# Antibody Variants Against a Phage Tail Assembly Protein

The target was a phage tail assembly protein: MKTVKLDNPITVEGIEVSELTFRPVKVRDCLAMERAGSSDFEKEVGLIANLASVTKETILELYFADYMKIQEELKVFFPPVTQRT

The starting antibody Fv, numbered sequentially along each chain: VH: QVQLQQSGPRLVRPSQTLSLTCAISGDSVSTRVVAWSWIRQSPSRGLEWLGRTVVYSRWTNYYAVSVKSRITVNPDTSRNQFTLQLNSVTPEDTALYYCARTVFSLFYPHGFDYWGQGTLVTVSS VL: QSALTQPASVSGSPGQSITISCTGTSSNVGRPGFLSWYQQHPDKAPKVLLYDASVRASGVSSRFSGSKSGNTASLTISGLQAEDQADYHCSSLDKNYLDVFGGGTKLTVL

Computed backbone of the complex, before any changes:
């Protein structure tokens, strides 16, 4: 489990979200990611939302700097892949 | 295949605005979390990143401190391109200017994976 | 002045190994990831060699390798070939998400 504190808290359905907690990645999460959308961005957002047990809308409401912070913290669980085409 | 094609004037007078355009094929300027940067190169300073525009929930711009007061990087979604505007230029802005792409993704490493061909801009009277 | 420090030049003979350093601070090179290396031949745009200090870009020879320790990253080229003669640049993404470059290193193959 990893907790990421947001530098820019957001409000979702009237509740302030100031942190997100991520569970470890499992193979089933990678399979669900492939079904989450048609683009790499949609798949990534879906994966992040699943790991944090929040909606995709919660992830989409993040400020870019906090999205970057989440990526930085989660990269340790993903081996690098080929450059996007 | 992603390709970046630059255009713009090669001579600019001091105090004027330097404007360059980078046309994109094989990708969209509005692809989420893909950033579009301007980088310049001179013998005295080497490569110098100037700034980027990137869209996530909204368009966000980041600019190098050294040019922050004078720079604007704008996407143009209708033409699938992005531009550099650098105001109040001096001879110190003479350089070879590049546009370049970066992806901010969990699964893809950060780096400038595609570059334009370069545009030499001279600032002189 | 460049934000990251590289030696101005290095040289080597064909078949040798050489190493180019890139030194910054804890706010850039010292951060996990976000360290990249570029090769630039004369009159051409830079081309990415390595991402995240050590991950080779597609099509890049395994002769190119990288490492990072503390605030210093290293690019190593083994089995040096004449075509490796070029300029080499490092880049990092700092804690404010601004990109910074090293001053560049000219590699001469003798």
């Amino acid at each position: 489990m990893k907790t990421v504190k947001l530098d820019n808290p957001i409000t979702v359905e009237g509740i302030e979200v100031s942190e997100l907690t991520f569970r470890p990645v499992k193979v089933r999460d990678c399979l669900a990611m492939e079904r989450a959308g048609s683009s790499d961005f949609e798949k990534e957002v879906g994966l992040i939302a699943n790991l944090a047990s929040v909606t995709k809308e919660t992830i989409l409401e993040l400020y870019f700097a906090d999205y970057m912070k989440i990526q930085e913290e989660l990269k340790v669980f993903f081996p690098p892949v080929t450059q996007r085409t | 295949q992603v390709q970046l094609q630059q255009s713009g004037p090669r001579l600019v007078r001091p105090s004027q605005t330097l404007s360059l355009t980078c046309a994109i094929s094989g990708d969209s300027v509005s692809t989420r979390v893909v950033a579009w940067s301007w980088i310049r190169q001179s013998p005295s300073r080497g490569l110098e990143w100037l700034g980027r525009t990137v869209v996530y929930s909204r368009w966000t711009n980041y600019y190098a401190v050294s040019v922050k007061s004078r720079i604007t990087v704008n996407p143009d979604t209708s033409r699938n391109q992005f531009t550099l505007q650098l105001n109040s230029v001096t001879p110190e802005d003479t350089a070879l200017y590049y546009c370049a792409r970066t992806v901010f993704s969990l699964f893809y490493p950060h780096g400038f994976d595609y570059w334009g061909q370069g545009t030499l801009v001279t600032v002189s009277s | 002045q460049s934000a990251l420090t590289q030696p101005a030049s290095v040289s080597g003979s064909p078949g040798q190994s050489i190493t180019i350093s890139c030194t910054g601070t804890s706010s850039n090179v010292g951060r996990p990831g976000f360290l990249s290396w570029y090769q630039q031949h004369p009159d051409k745009a830079p081309k990415v060699l390595l991402y995240d200090a050590s991950v080779r870009a597609s099509g890049v020879s395994s002769r190119f390798s990288g490492s990072k320790s503390g605030n210093t990253a290293s690019l190593t080229i083994s089995g040096l070939q004449a075509e490796d003669q070029a300029d080499y640049h490092c880049s990092s993404l700092d804690k404010n998400y601004l990109d910074v470059f090293g001053g560049g290193t000219k590699l001469t193959v003798l």

None of these antibodies was made or assayed; their structures and binding effects are all predictions.

## The light chain loops and heavy CDR-H2 and CDR-H3

Light F34H, in CDR-L1, scored level with the starting design, which remained the baseline. Light Phe34 had rested against target Met68 and Glu72. The histidine gave up the methionine but hydrogen-bonded to the glutamate, so a polar gain may have offset a nonpolar loss.

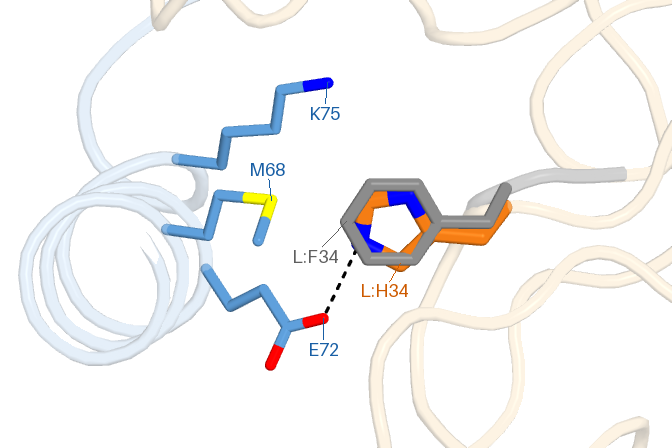
Light F34H with target Met68, Glu72 and Lys75, showing the old side chain in gray, the new one in orange and target residues in blue. Each close-up shows one of several predicted models, with close polar atoms joined by dashes; some don't hold up in repeat predictions, and the text doesn't count them.

Heavy T60R/light V55E, in CDR-H2 and CDR-L2, was a far poorer predicted binder and was dropped. Heavy Thr60 had grazed target Phe64, and light Val55 had lain against target Pro80. The variant could not be placed reliably on the target, so its contacts are unknown. Charges introduced beside nonpolar groups may have been costly, but neither mutation can be blamed alone.

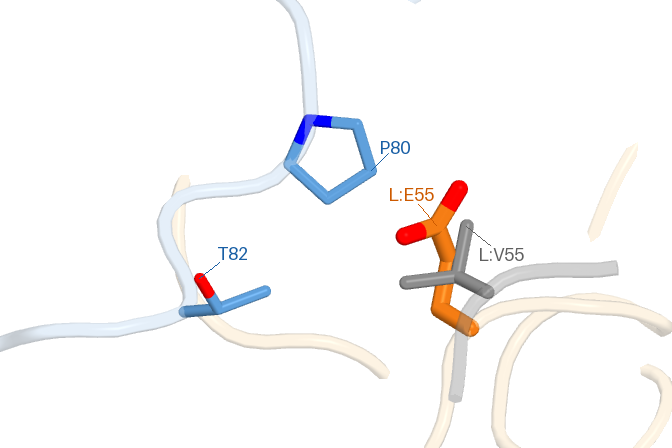
Light V55E with target Pro80 and Thr82.

Heavy R58I/F107K left predicted binding about the same and was not kept. In CDR-H2, either residue at heavy 58 only brushed target Tyr63. In CDR-H3, heavy Phe107 had packed against target Met33, Glu44, Leu47 and Phe78, with a backbone hydrogen bond to Val81. The lysine instead leaned on target Val81 and formed a salt bridge with Asp40. This site offers both hydrophobic and acidic partners, which may explain why such different side chains fared alike.

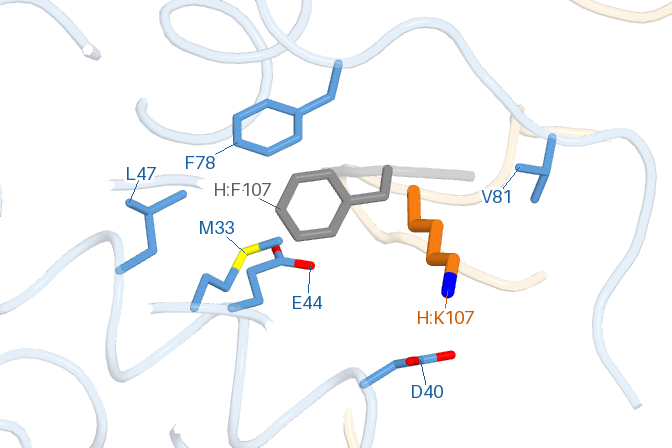
Heavy F107K with target Met33, Asp40, Glu44, Leu47, Phe78 and Val81.

In CDR-L3, light Y97M was predicted to weaken binding, so the tyrosine stayed. Its ring had covered target Ala65 and Met68, whereas the methionine reached Phe64 and Met68. Heavy Val33 and Tyr56 also lost their respective contacts with target Tyr67 and Leu60. A broad, rigid ring may seat this target helix better than a flexible chain does.

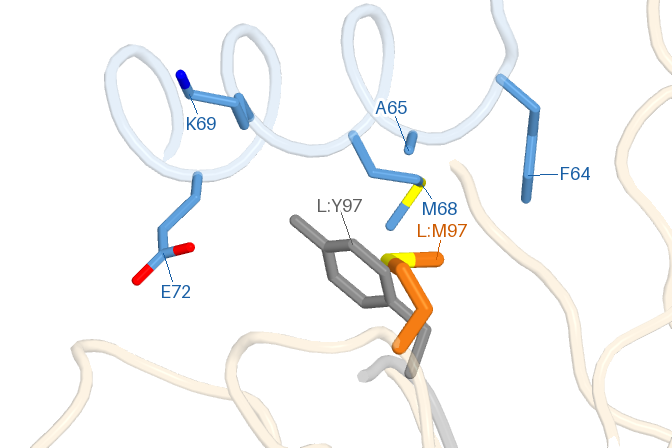
Light Y97M with target Phe64, Ala65, Met68, Lys69 and Glu72.

Heavy Y114Q, at the end of CDR-H3, made no appreciable difference to the score, and the baseline stood. Neither side chain held a lasting contact with the target, consistent with a position that contributes little directly.

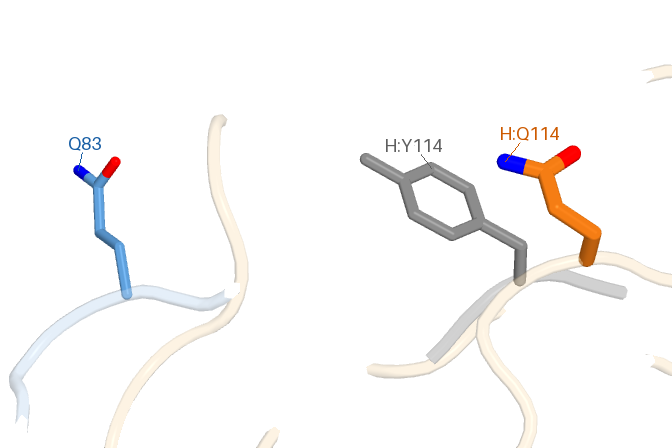
Heavy Y114Q with target Gln83.

## Around target Phe64 and its helix

Heavy T60E, in CDR-H2, was predicted to strengthen binding and became the baseline. Where the threonine had scarcely reached target Phe64, the glutamate packed against Tyr63 and Phe64 and hydrogen-bonded to the Phe64 backbone. That residue begins a helix, where backbone NH groups often lack partners, so a carboxylate plausibly suits it. Arginine cannot accept such a bond, although this alone would not explain the earlier T60R double mutant.

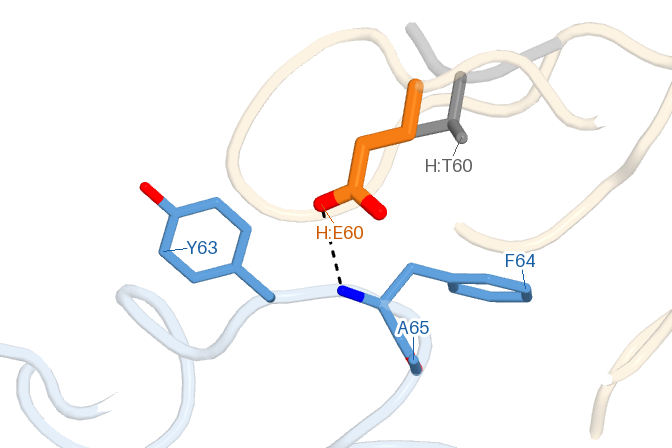
Heavy T60E with target Tyr63, Phe64 and Ala65.

Heavy V33L/light F34Y scored above the baseline, and both mutations were carried forward. In CDR-H1, the leucine met the same target residues as the valine, Phe41, Phe64 and Tyr67, perhaps filling the space among their rings more fully. Light Tyr34 traded contact with target Met68 for a hydrogen bond to Glu72. Histidine had made a similar trade without benefit, so that bond is not a sufficient explanation, and the gain belongs to the pair.

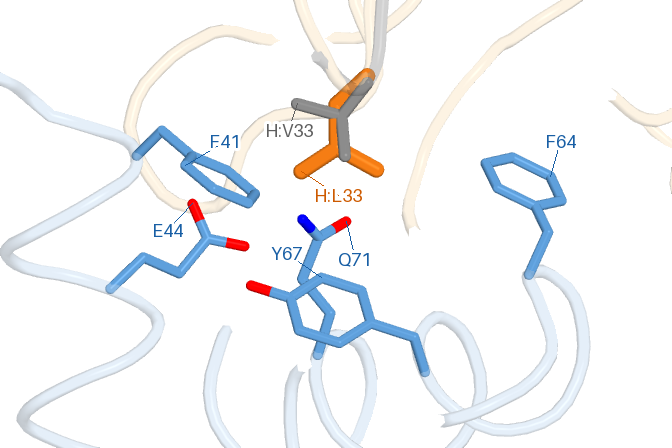
Heavy V33L with target Phe41, Glu44, Phe64, Tyr67 and Gln71.

The CDR-H2 variant heavy V55Y was predicted to bind about as well as the baseline and was set aside. Although its neighbors in the loop touched the target, neither valine nor tyrosine did so consistently. The added ring apparently had nothing to engage.

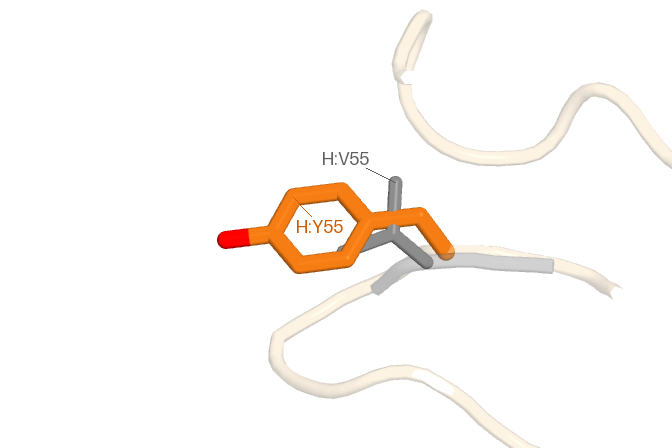
Heavy V55Y, with no target residue near enough to be drawn.

At the next position, heavy Y56G also scored on a par with the baseline and was not adopted. The tyrosine had lain among target Phe41, Ile59, Leu60, Leu62 and Tyr67 and hydrogen-bonded to the Ile59 backbone. Glycine kept none of this, although heavy Ser57 gained a bond to the backbone of target Leu60. The contacts do not readily explain why so large a deletion was tolerated.

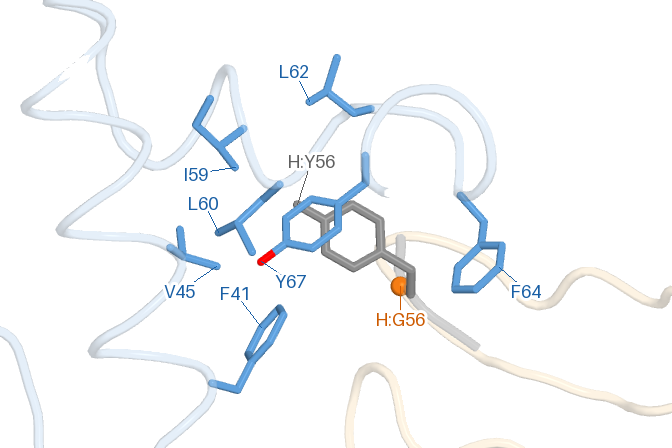
Heavy Y56G with target Phe41, Ile59, Leu60, Leu62, Phe64 and Tyr67.

Heavy E60F/F104Y was inferior by the score and was discarded. In CDR-H3, heavy Tyr104 reproduced the phenylalanine's packing against target Phe64 and Met68 and its backbone hydrogen bond to Gln71. Heavy Phe60 touched target Tyr63 and Phe64 but lost the glutamate's bond to the Phe64 backbone, and neighboring CDR-H2 bonds to the target Glu61 and Leu62 backbones also disappeared. This suggests a cost at heavy 60, though the mutations were not separated.

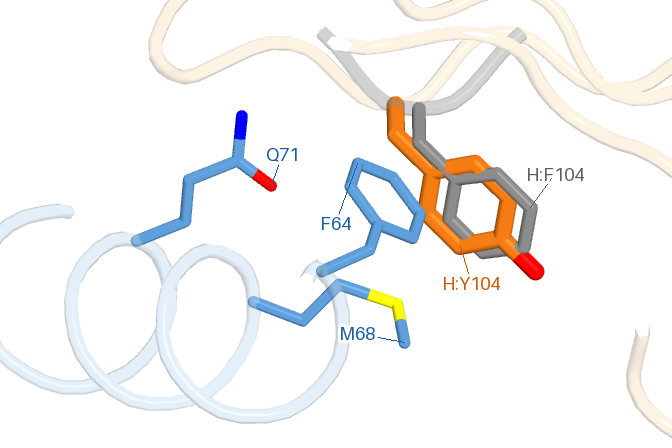
Heavy F104Y with target Phe64, Met68 and Gln71.

## Around target Phe41 and Glu44

With heavy R32P, in CDR-H1, predicted binding was essentially unchanged, and the arginine was retained. Both residues packed against target Phe41, suggesting that this contact needs hydrocarbon surface more than charge. Heavy Tyr56 shifted its hydrogen bonding from the backbone of target Ile59 to those of Leu62 and Tyr63.

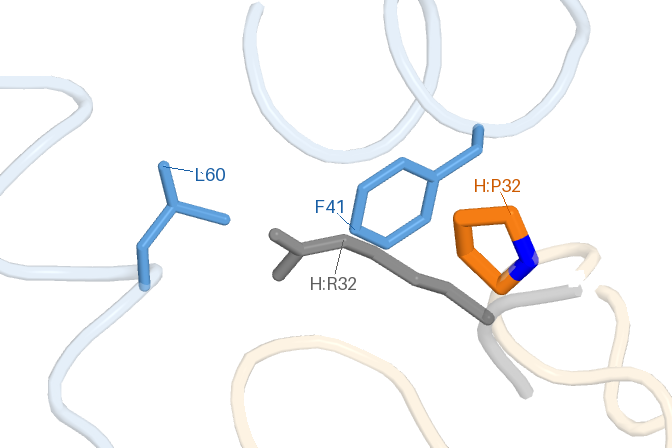
Heavy R32P with target Phe41 and Leu60.

Heavy S105T, in CDR-H3, roughly matched the baseline's score and was not kept. The serine had only skimmed target Glu44, Gln71 and Lys75, and the threonine just reached Glu44 and Gln71. Its extra methyl group seemed to find no useful packing.

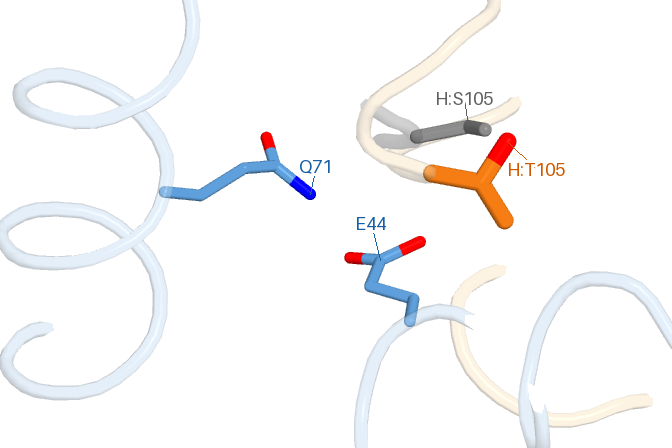
Heavy S105T with target Glu44 and Gln71.

Heavy Y56I, in CDR-H2, was a better predicted binder and replaced the baseline. The isoleucine kept the tyrosine's contacts with target Leu60 and Tyr67, gave up Phe41, Ile59 and Leu62, and added Phe64. Heavy Ser57 bonded to the target Leu60 backbone, but it had also done so in the neutral glycine variant. One reading fits all three residues: the bulky tyrosine cost about as much to accommodate as its contacts returned, while the compact isoleucine supplied hydrophobic packing at less cost.

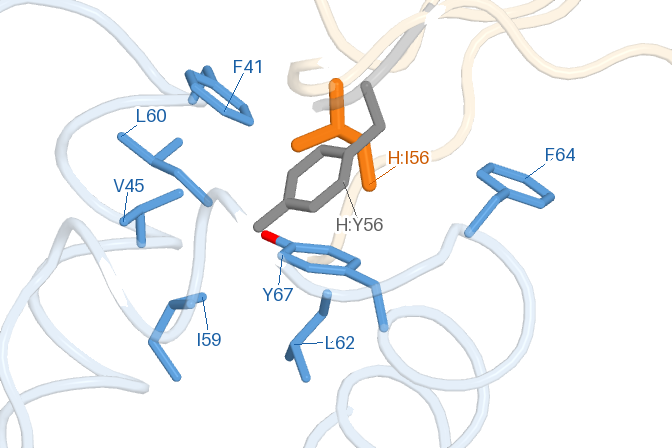
Heavy Y56I with target Phe41, Ile59, Leu60, Leu62, Phe64 and Tyr67.

Heavy L33R/L106W was predicted to bind worse, and both leucines stayed. Heavy Arg33 kept target Phe41 and formed a salt bridge with Glu44, but left Phe64 and Tyr67. In CDR-H3, heavy Leu106 had sat among target Glu44, Gln71, Leu74, Lys75 and Phe78. The tryptophan added target Leu47, Ile48 and a bond to the Gln71 backbone, while losing Lys75 and the bond from its own backbone to Glu44. Lost packing at heavy 33, crowding at heavy 106, or both may have outweighed the new contacts.

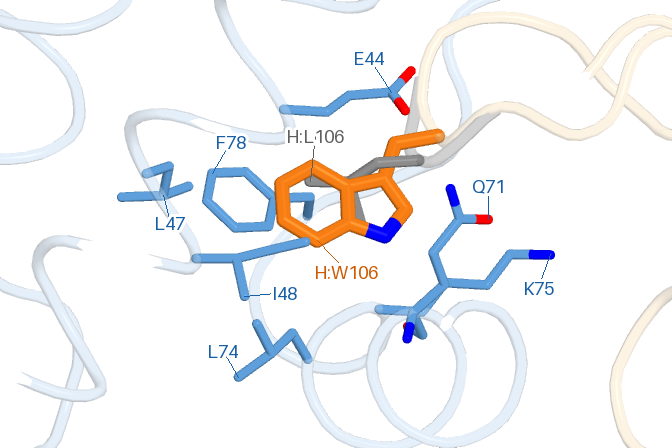
Heavy L106W with target Glu44, Leu47, Ile48, Gln71, Leu74, Lys75 and Phe78.

## The target loop at Pro80

Light V55L, in CDR-L2, scored about even with the baseline and was not carried forward. Both side chains rested on target Pro80 and Thr82, so this position appeared to accept either aliphatic residue.

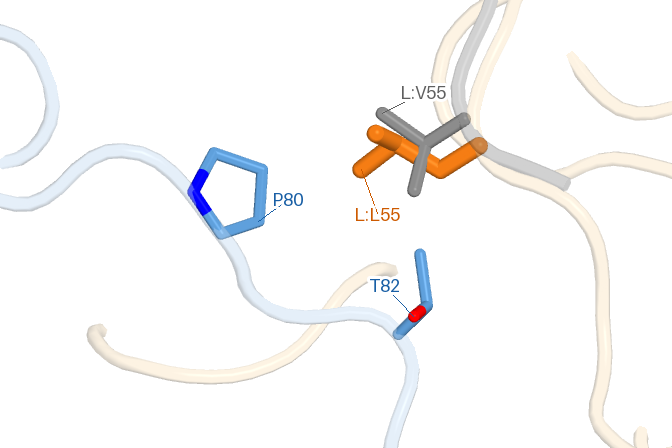
Light V55L with target Pro80 and Thr82.

## The interface as a whole

The best design combined heavy V33L/Y56I/T60E with light F34Y. It scored far above the starting design, and its interface was modelled with confidence.

Its sequence was: VH: QVQLQQSGPRLVRPSQTLSLTCAISGDSVSTRLVAWSWIRQSPSRGLEWLGRTVVISRWENYYAVSVKSRITVNPDTSRNQFTLQLNSVTPEDTALYYCARTVFSLFYPHGFDYWGQGTLVTVSS VL: QSALTQPASVSGSPGQSITISCTGTSSNVGRPGYLSWYQQHPDKAPKVLLYDASVRASGVSSRFSGSKSGNTASLTISGLQAEDQADYHCSSLDKNYLDVFGGGTKLTVL

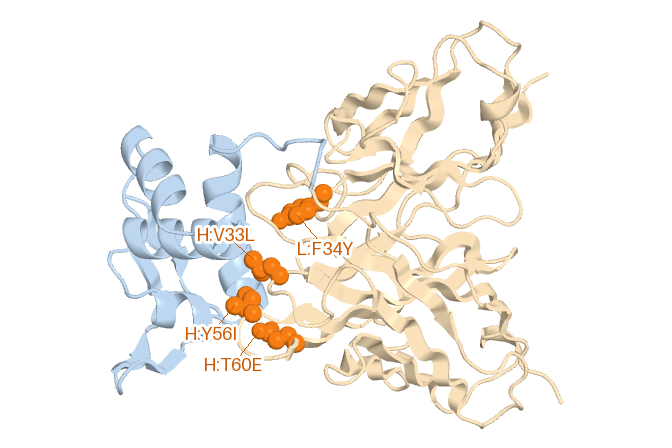
The whole final complex, with the target in pale blue, the antibody in pale orange and the side chains that differ from the start as orange spheres.

The predictions favor a binder that surrounds target Phe64 and Tyr67 with hydrophobic side chains: aliphatic ones at heavy 33, 54 and 56, and aromatic ones at heavy 62 and 104. At the edge of this patch, they favor glutamate at heavy 60 to accept a hydrogen bond from the target backbone. Along the same helix, light Tyr34 and Tyr97 combined packing against target Met68 with hydrogen bonds to Glu72, which also paired with light Arg31.

CDR-H3 supplied much of the remaining interface, with heavy Leu106 against target Leu74 and Phe78, and heavy Asp113 paired with target Arg84. The predictions allow some latitude at heavy 32, 55, 105 and 114, and heavy 58 and 107 tolerated a joint change.

They disfavor methionine in place of the ring at light 97. On the evidence of paired mutations only, they also argue against arginine at heavy 60 with glutamate at light 55, phenylalanine at heavy 60 with tyrosine at heavy 104, and arginine at heavy 33 with tryptophan at heavy 106. Overall, they favor moderately sized hydrophobic residues and well-placed hydrogen bonds over added bulk.